We start with a 67-residue minibinder that lays its second and third helices against YigI, a medium/long-chain acyl-CoA thioesterase from Enterobacterales. Every structure and effect here is computed rather than measured, with each outcome resting on how a structure prediction model rates the interface.

Here is the target: MSATLLTPEAALQLVGEIFVYHMPFNRALGLELERYEKEYAQLAFNNQPTLVGNWAQSILHGGAIASALDVAAGLVCVGSTLTRHDSITEEELRQRLSRMGTIDLRVDYLRPGRGQRFTASSTLLRAGNKVAVARVELHNEEQVYIASATATYMVG

And here is the starting design: SYSEDDEKDLKKLLDDMDKYAKSLKGWKRRAFRRVWRRLKKNGGKVSFKEHYSNLKALLNFFKRFFQ

Predicted complex (target, then binder):
């Protein structure tokens, strides 16, 4: 039972689905998982009225930006633990998901969140057994660089 | 390659997964079927034992995690 194994790719698919499509807040953001790899994750979402901070100009709320960056960072940080070996048990996967959490998220808001579709991309900077660090960037559909973040996650 | 016993085991597992998926509601069903579809699409890229184990782990994870 607890010895049932997942390949790293299957573990990423399961975790990505849960994070992006199962968690109610992330579904409310309209997040879509585009890529989820050993050291890289990419999410996208469309602008929508509930995400706007400046209603007159359809500019993303800073909190919506931070939330998308946080999810992308969490994915790549947790993903590093799922792909460390050739397989992972379903029980270890469950334990990792239950223990993860944001320790720190620092966002630099570089330009107004203007656009119709946004991409949050994260890269693993450092992976430990207990803590991981990621860099995350947000761009719109015209590749305008809207925001940057560095995040530290508890992953063990 | 795999044996007739392996084929029977896989057929049983797939039937169990289908019955389980039908018992799920809303987006839990969609999530289960989406991961299943991805595992099925990539089944030729892993060994039979790995493919079977991935499917079983998906089923067990949902049953234990989402009741």
């Amino acid at each position: 039972m607890s010895a049932t194994l997942l390949t790293p790719e299957a573990a990423l698919q399961l975790v990505g689905e849960i994070f992006v499509y199962h968690m109610p807040f992330n579904r409310a953001l309209g997040l879509e998982l585009e890529r989820y790899e050993k050291e890289y994750a990419q999410l996208a979402f469309n602008n929508q009225p509930t995400l706007v901070g400046n209603w007159a100009q359809s500019i993303l709320h800073g909190g919506a930006i931070a939330s998308a960056l946080d999810v992308a960072a969490g994915l790549v940080c947790v993903g590093s633990t799922l792909t460390r070996h050739d397989s992972i048990t379903e029980e270890e996967l469950r334990q990792r998901l239950s223990r993860m959490g944001t320790i720190d998220l620092r966002v630099d808001y570089l330009r107004p969140g203007r656009g119709q579709r946004f991409t949050a991309s994260s890269t693993l900077l450092r992976a430990g057994n207990k803590v991981a660090v990621a860099r995350v960037e947000l761009h719109n559909e015209e590749q305008v660089y809207i925001a940057s973040a560095t995040a530290t996650y508890m992953v063990g | 390659s795999y044996s007739e016993d392996d084929e029977k085991d896989l057929k049983k597992l797939l039937d169990d997964m289908d019955k389980y998926a039908k018992s799920l509601k809303g987006w839990k069903r969609r999530a289960f079927r989406r991961v299943w579809r991805r595992l099925k699409k990539n089944g030729g890229k892993v060994s039979f034992k790995e493919h079977y184990s991935n499917l079983k782990a998906l089923l067990n994870f949902f049953k234990r995690f989402f009741q």

The binder's second helix follows a helix near the target's N-terminus, with Trp27, Ala31, Arg34, Val35 and Leu39 facing the target. From the third helix, Ser53 and Asn54 hydrogen-bond to the target's N-terminal loop, Phe61 settles among hydrophobic side chains, and Arg64 reaches the target's Glu90 and Glu91. Each mutant is built on the best design so far, which we call the template.

We begin with W27Y, in the binder's second helix. Versus the template, it is predicted to bind about equally well. Tyrosine rests against the target's His22 and Arg27 just as tryptophan does, and binder Phe65 picks up the target's Ile18. A smaller aromatic ring seems able to do the same job, but with no clear gain, the template stays.

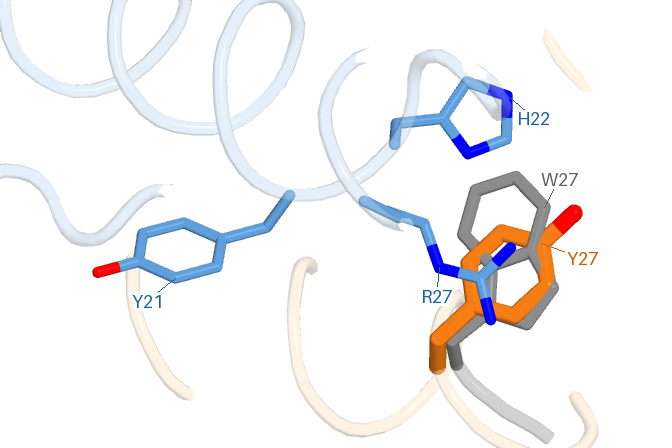
W27Y beside target Tyr21, His22 and Arg27, with the old side chain gray, the new one orange and target residues blue. Each close-up shows one of several predicted models, with close polar atoms joined by dashes; the text counts only contacts that most of the models share.

Think of K49E, in the third helix, as a large predicted downgrade to binding. Binder Lys49 has no lasting contact with the target, yet with glutamate there, the model cannot place the binder reliably. The charge reversal might disturb the binder's own electrostatics, but the contacts offer no explanation.

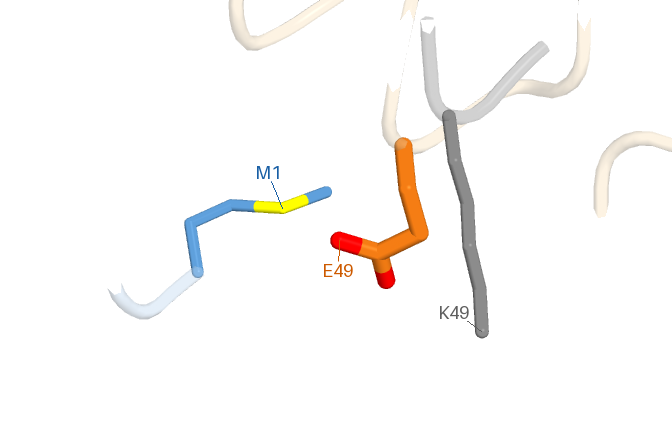
K49E, shown with the target's Met1.

If R64D is engineered into this binder, the target is expected to find it a looser partner. Arginine forms salt bridges with the target's Glu90 and Glu91, at the price of sitting near its Arg94. Aspartate reverses that arrangement, pairing with Arg94 while facing the like charge of Glu90. This mixed patch apparently prefers the long, positive side chain, so we keep it.

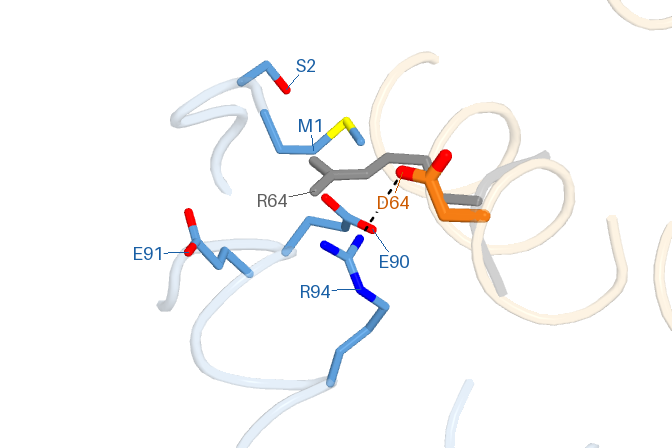
R64D near the target's Glu90, Glu91 and Arg94.

Versus the template, V46S, in the loop between the binding helices, is predicted to bind worse. Valine only grazes the target's Thr7, and serine keeps no regular contact. That small loss hardly explains the result. Perhaps valine's hydrophobic bulk helps hold the binder's own helices in position.

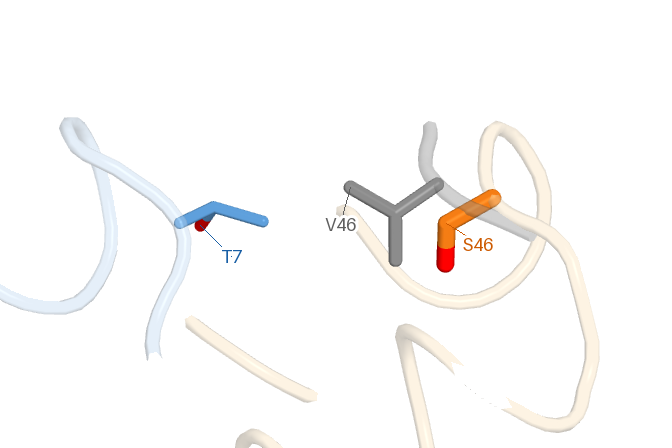
V46S and the target's Thr7.

Think of F65Y, near the binder's C-terminus, as a roughly neutral substitution for predicted binding. Either ring lies against the target's Arg94, and the added hydroxyl finds no hydrogen bond across the interface. It seems tolerated without being useful, and phenylalanine stays.

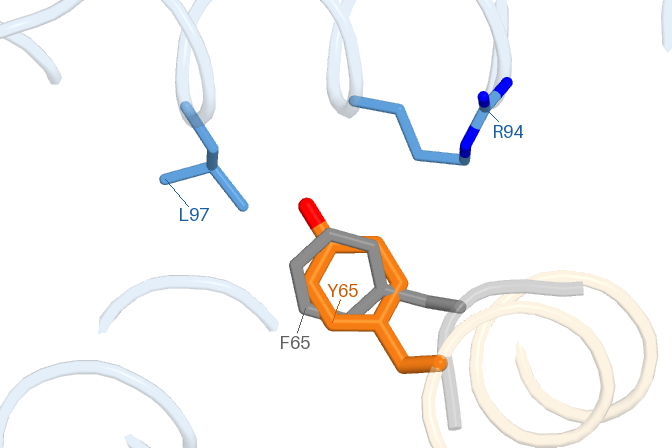
F65Y beside the target's Arg94 and Leu97.

If K28L, F62L and F65Y go in together, the target is predicted to find the binder a far looser partner. In the template these positions touch the target's His22, Leu14 and Arg94, respectively, while the mutant has no dependable placement. Since F65Y alone is tolerated, suspicion falls on the leucines or on the combination.

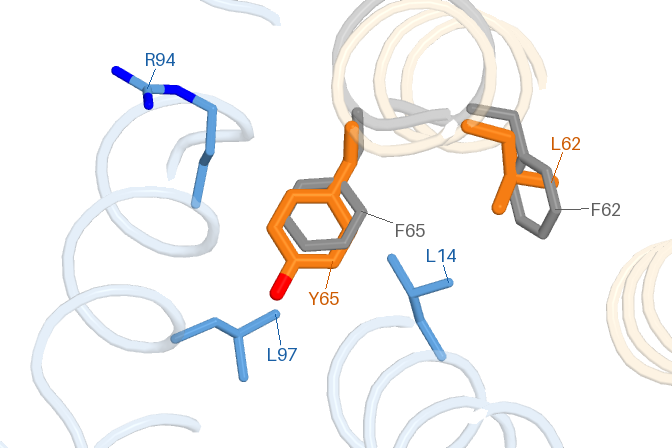
F65Y and F62L with the target's Leu14, Arg94 and Leu97.

Compared with the template, N54F is computed to bind far worse. Binder Asn54 hydrogen-bonds to both the backbone and the side chain of the target's Thr7, and nestles against its Ala10. Phenylalanine is bulkier and its ring cannot make those bonds, which plausibly explains why no convincing complex emerges.

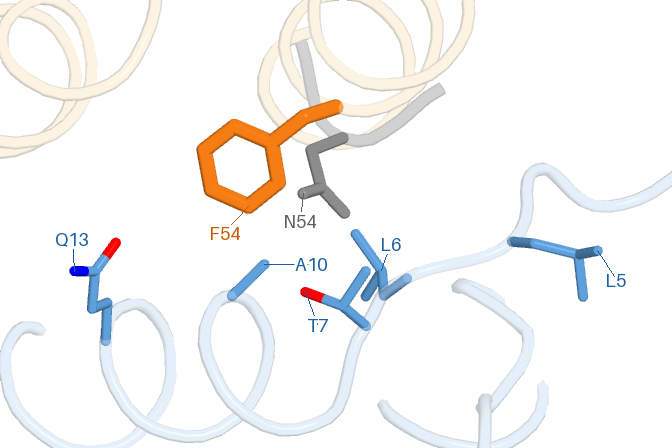
N54F among the target's Leu5, Leu6, Thr7, Ala10 and Gln13.

Think of R38N, L39V and S53M together as a steep downgrade to modelled binding. In the template, Arg38 leans on the target's Gln13, Leu39 on its Ala10, and Ser53 hydrogen-bonds to the backbone of its Leu5. The mutant shortens the first two side chains and removes the serine hydroxyl, and its position on the target becomes uncertain. Any of these changes could be responsible.

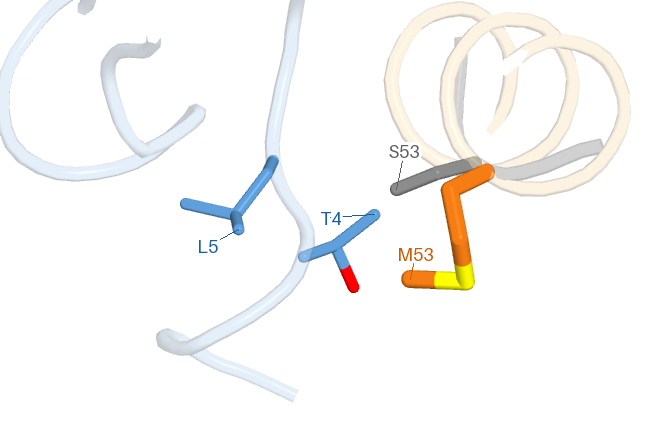
S53M near the target's Thr4 and Leu5, with the mutant laid onto the template's pose.

If we build in W27Y, L39Y and K40I, the target is expected to find the binder a tighter partner. Where Leu39 reaches only the target's Ala10, Tyr39 also covers its Leu6 and Gln13 and hydrogen-bonds to the Ala10 backbone. Binder Tyr27 keeps tryptophan's neighbours, and position 40 makes no sustained contact before or after. A larger ring with a polar tip at 39 is the tempting explanation, though no mutant isolates it. All three substitutions go into the new template.

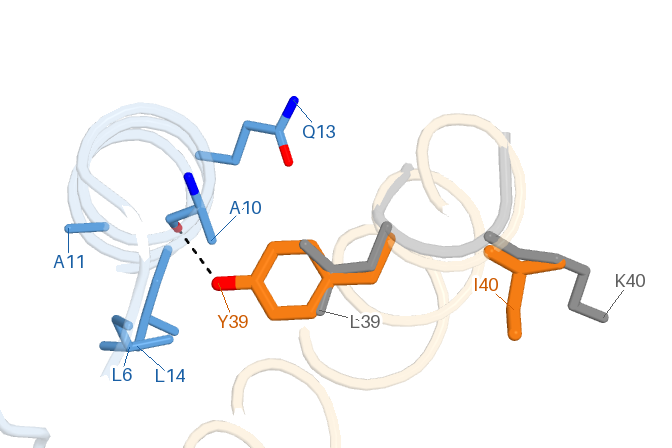
L39Y and K40I with target residues including Leu6, Ala10 and Gln13.

Versus this new template, F61L is predicted to bind far worse. Binder Phe61 spans two target helices, touching Leu14 and Ile18 on one and Glu90, Leu93, Arg94 and Leu97 on the other. With leucine, the model finds no trustworthy arrangement. Leucine is still hydrophobic, so the site probably needs the size and flat shape of the ring as well.

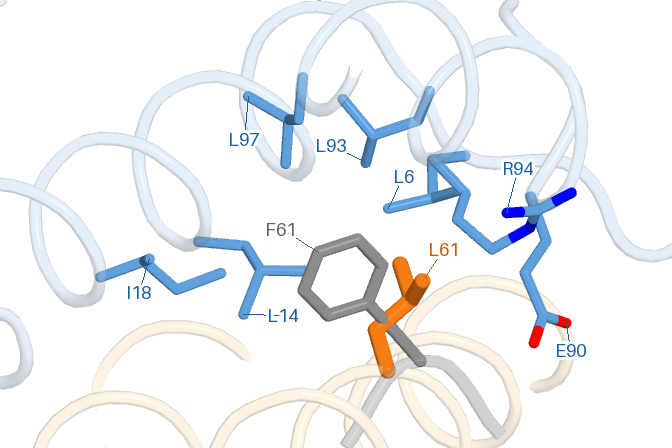
F61L among the target's Leu14, Ile18, Leu93, Arg94 and Leu97.

Think of Y27K, Y39L and A57S as a major predicted downgrade. Binder Lys27 loses the target's His22 and puts a positive charge beside the target's Arg27. Leu39 retreats to the target's Ala10 alone, without the hydrogen bond. Ser57 hydrogen-bonds to the target's Thr4 and the backbone of its Leu5, so a mutant can add polar contacts and still fare badly. We cannot divide the blame among the three.

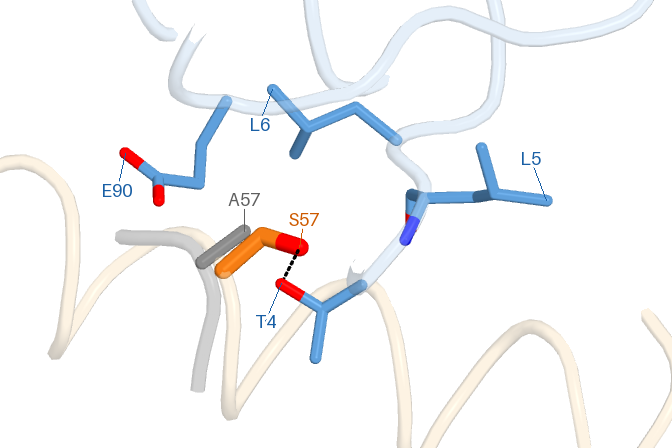
A57S with the target's Thr4, Leu5, Leu6 and Glu90.

If A57M, N60K and R64S are engineered into the third helix, the prediction is a much looser partner for the target. In the template, little Ala57 fits against the target's Thr4 and Leu6, Asn60 touches its Met1 and Glu90, and Arg64 pairs with its Glu90 and Glu91. The mutant cannot be placed with confidence. Crowding by methionine and loss of the arginine's charge are both reasonable suspects.

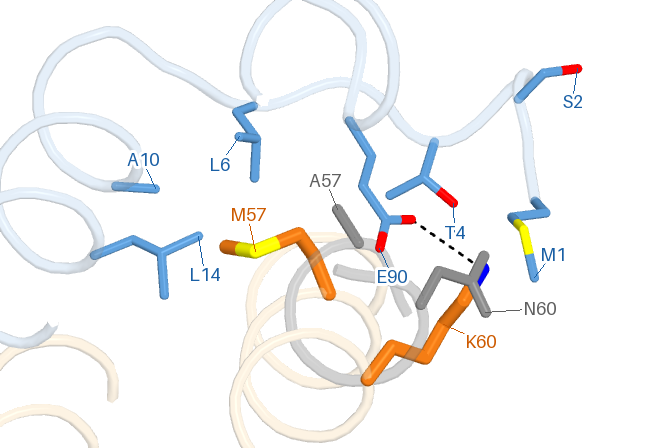
A57M and N60K near the target's Met1, Thr4, Leu6 and Glu90.

Against the template, the mutant with Y27R, F62M and F65K is computed to bind far worse. The outgoing rings meet the target at His22 and Arg27, at Leu14, and at Arg94, respectively. Their replacements are all flexible, two are positive where the target already has arginines, and no reliable complex results. Lost packing and charge repulsion may both contribute.

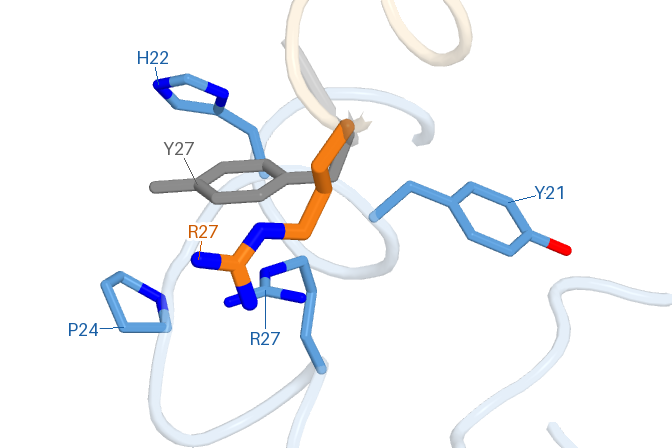
Y27R near the target's Tyr21, His22, Pro24 and Arg27, with the mutant laid onto the template's pose.

Think of A31P, R34G and R64L as a severe downgrade to expected binding. Binder Ala31 and Arg34 both sit on the target's Glu17, the arginine forming a salt bridge, while Arg64 pairs with the target's Glu90 and Glu91. The mutant removes both arginines and has no well-defined binding mode. Proline and glycine also tend to destabilize helices, so the damage could extend to the fold.

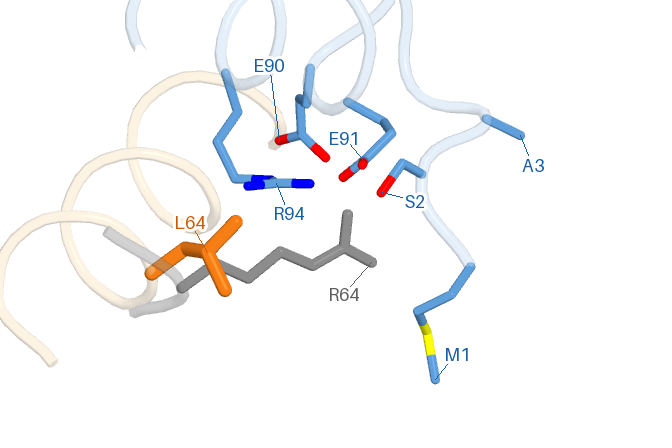
R64L with the target's Met1, Glu90, Glu91 and Arg94.

If R30N goes into the second helix, the target is predicted to find the binder a far looser partner. Binder Arg30 has no persistent contact across the interface, yet the model loses confidence in where the mutant sits. The contacts do not account for this. Asparagine's weaker taste for helices, or the lost charge, might matter.

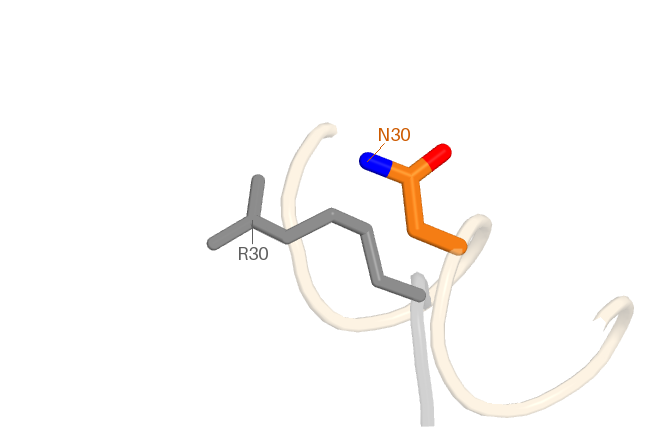
R30N, with no target residue close enough to be drawn.

Versus the template, A31L is predicted to bind better. Alanine touches only the target's Glu17, whereas leucine extends to its His22. The binder's contacts around that histidine also shift: Tyr27 gains a hydrogen bond to it, Phe65 comes against it, and Lys28 lets go. A larger side chain that suits a helix seems to fill spare room here. Leu31 joins the template.

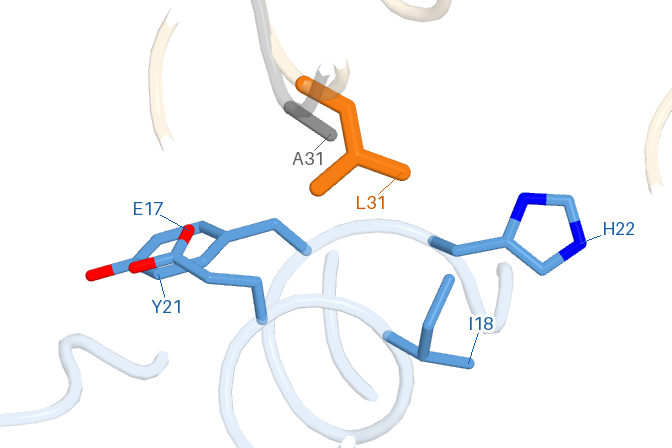
A31L beside the target's Glu17, Ile18, Tyr21 and His22.

Think of V35I, one helical turn along, as an upgrade to predicted binding. Isoleucine meets the same target residues as valine, Leu14 and Glu17, with an extra carbon. Elsewhere, binder Phe66 gains the target's Ile18, Arg64 picks up a salt bridge with its Glu90, and Arg30 no longer sits near its Arg27. Meanwhile binder Leu31 and Phe62 give up the target's His22 and Leu14, respectively. The benefit may come from a small resettling of the whole interface, and we carry Ile35 forward.

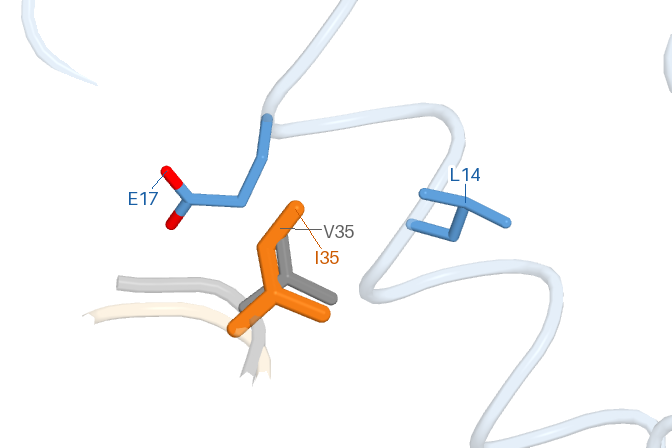
V35I against the target's Leu14 and Glu17.

If N42M is engineered into the second helix, the target is expected to find the binder an essentially unchanged partner. Asparagine just brushes the target's Glu9 and Gln13. Methionine lies against its Glu9 and Ala10, but binder Tyr39 loses touch with Gln13. The gain and loss may cancel, and the template keeps Asn42.

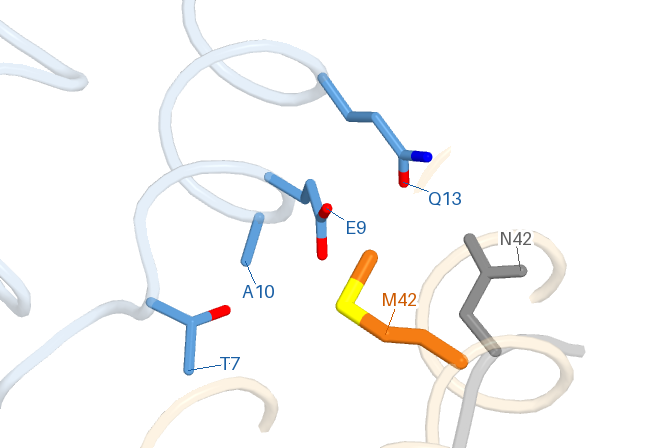
N42M near the target's Thr7, Glu9, Ala10 and Gln13.

Versus the template, F65L is predicted to bind about as well. Binder Phe65 now touches the target's Ile18 and His22, and leucine keeps only His22. Among other shifts, binder Leu31 gains the target's Tyr21 and His22, while Tyr27 stops packing against that histidine. Neighbours seem able to make up for the smaller side chain, and the template stays as it is.

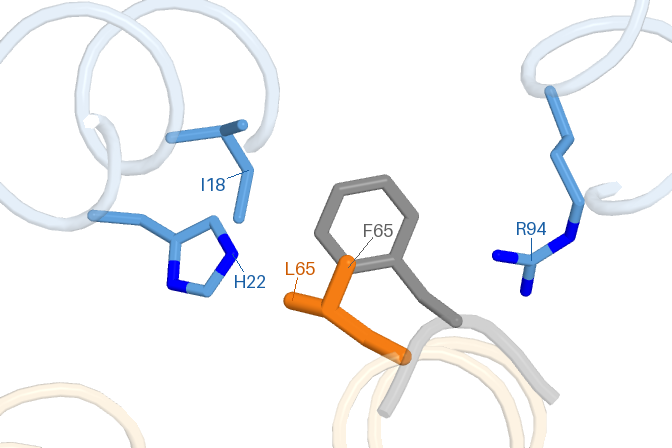
F65L with the target's Ile18, His22 and Arg94.

The best design overall therefore carries W27Y, A31L, V35I, L39Y and K40I. It is predicted to bind far better than the start, and its interface is modelled with confidence.

Here is its sequence: SYSEDDEKDLKKLLDDMDKYAKSLKGYKRRLFRRIWRRYIKNGGKVSFKEHYSNLKALLNFFKRFFQ

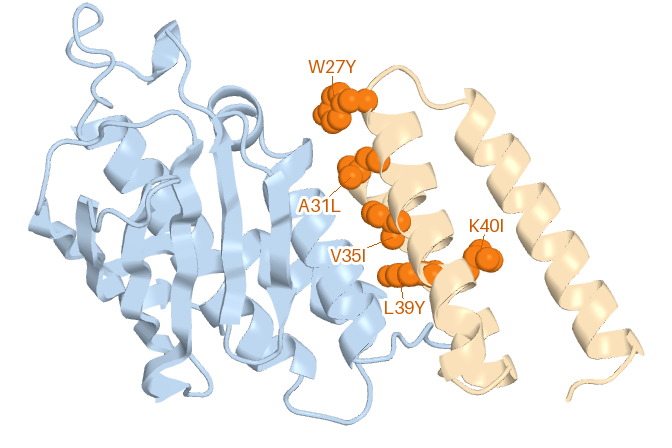
The whole final complex, with the target pale blue, the binder pale orange and the side chains that differ from the start as orange spheres.

So what does this target want from a binder? On the binder's third helix, the predictions favor phenylalanine at 61, bridging the target's helices, and asparagine at 54, hydrogen-bonding to the target's Thr7. They prefer arginine to aspartate at 64, opposite the target's Glu90. Position 65 is more forgiving, accepting phenylalanine, tyrosine or leucine.

On the binder's second helix, they favor fuller hydrophobic side chains, leucine at 31 and isoleucine at 35, over the target's Leu14 and Glu17. Either tryptophan or tyrosine serves at 27. Tyrosine at 39 reaches the target's backbone, although its predicted benefit appears only alongside W27Y and K40I.

The predictions argue against shrinking binder Phe61 or putting a bulky ring at 54. With less certainty, since the evidence comes from combined substitutions, they also disfavor positive charge at 27 and 65, bulk at 57, and proline or glycine within the second helix. And they favor keeping binder Arg30, Val46 and Lys49, which hardly meet the target, yet where each substitution tried weakens predicted binding.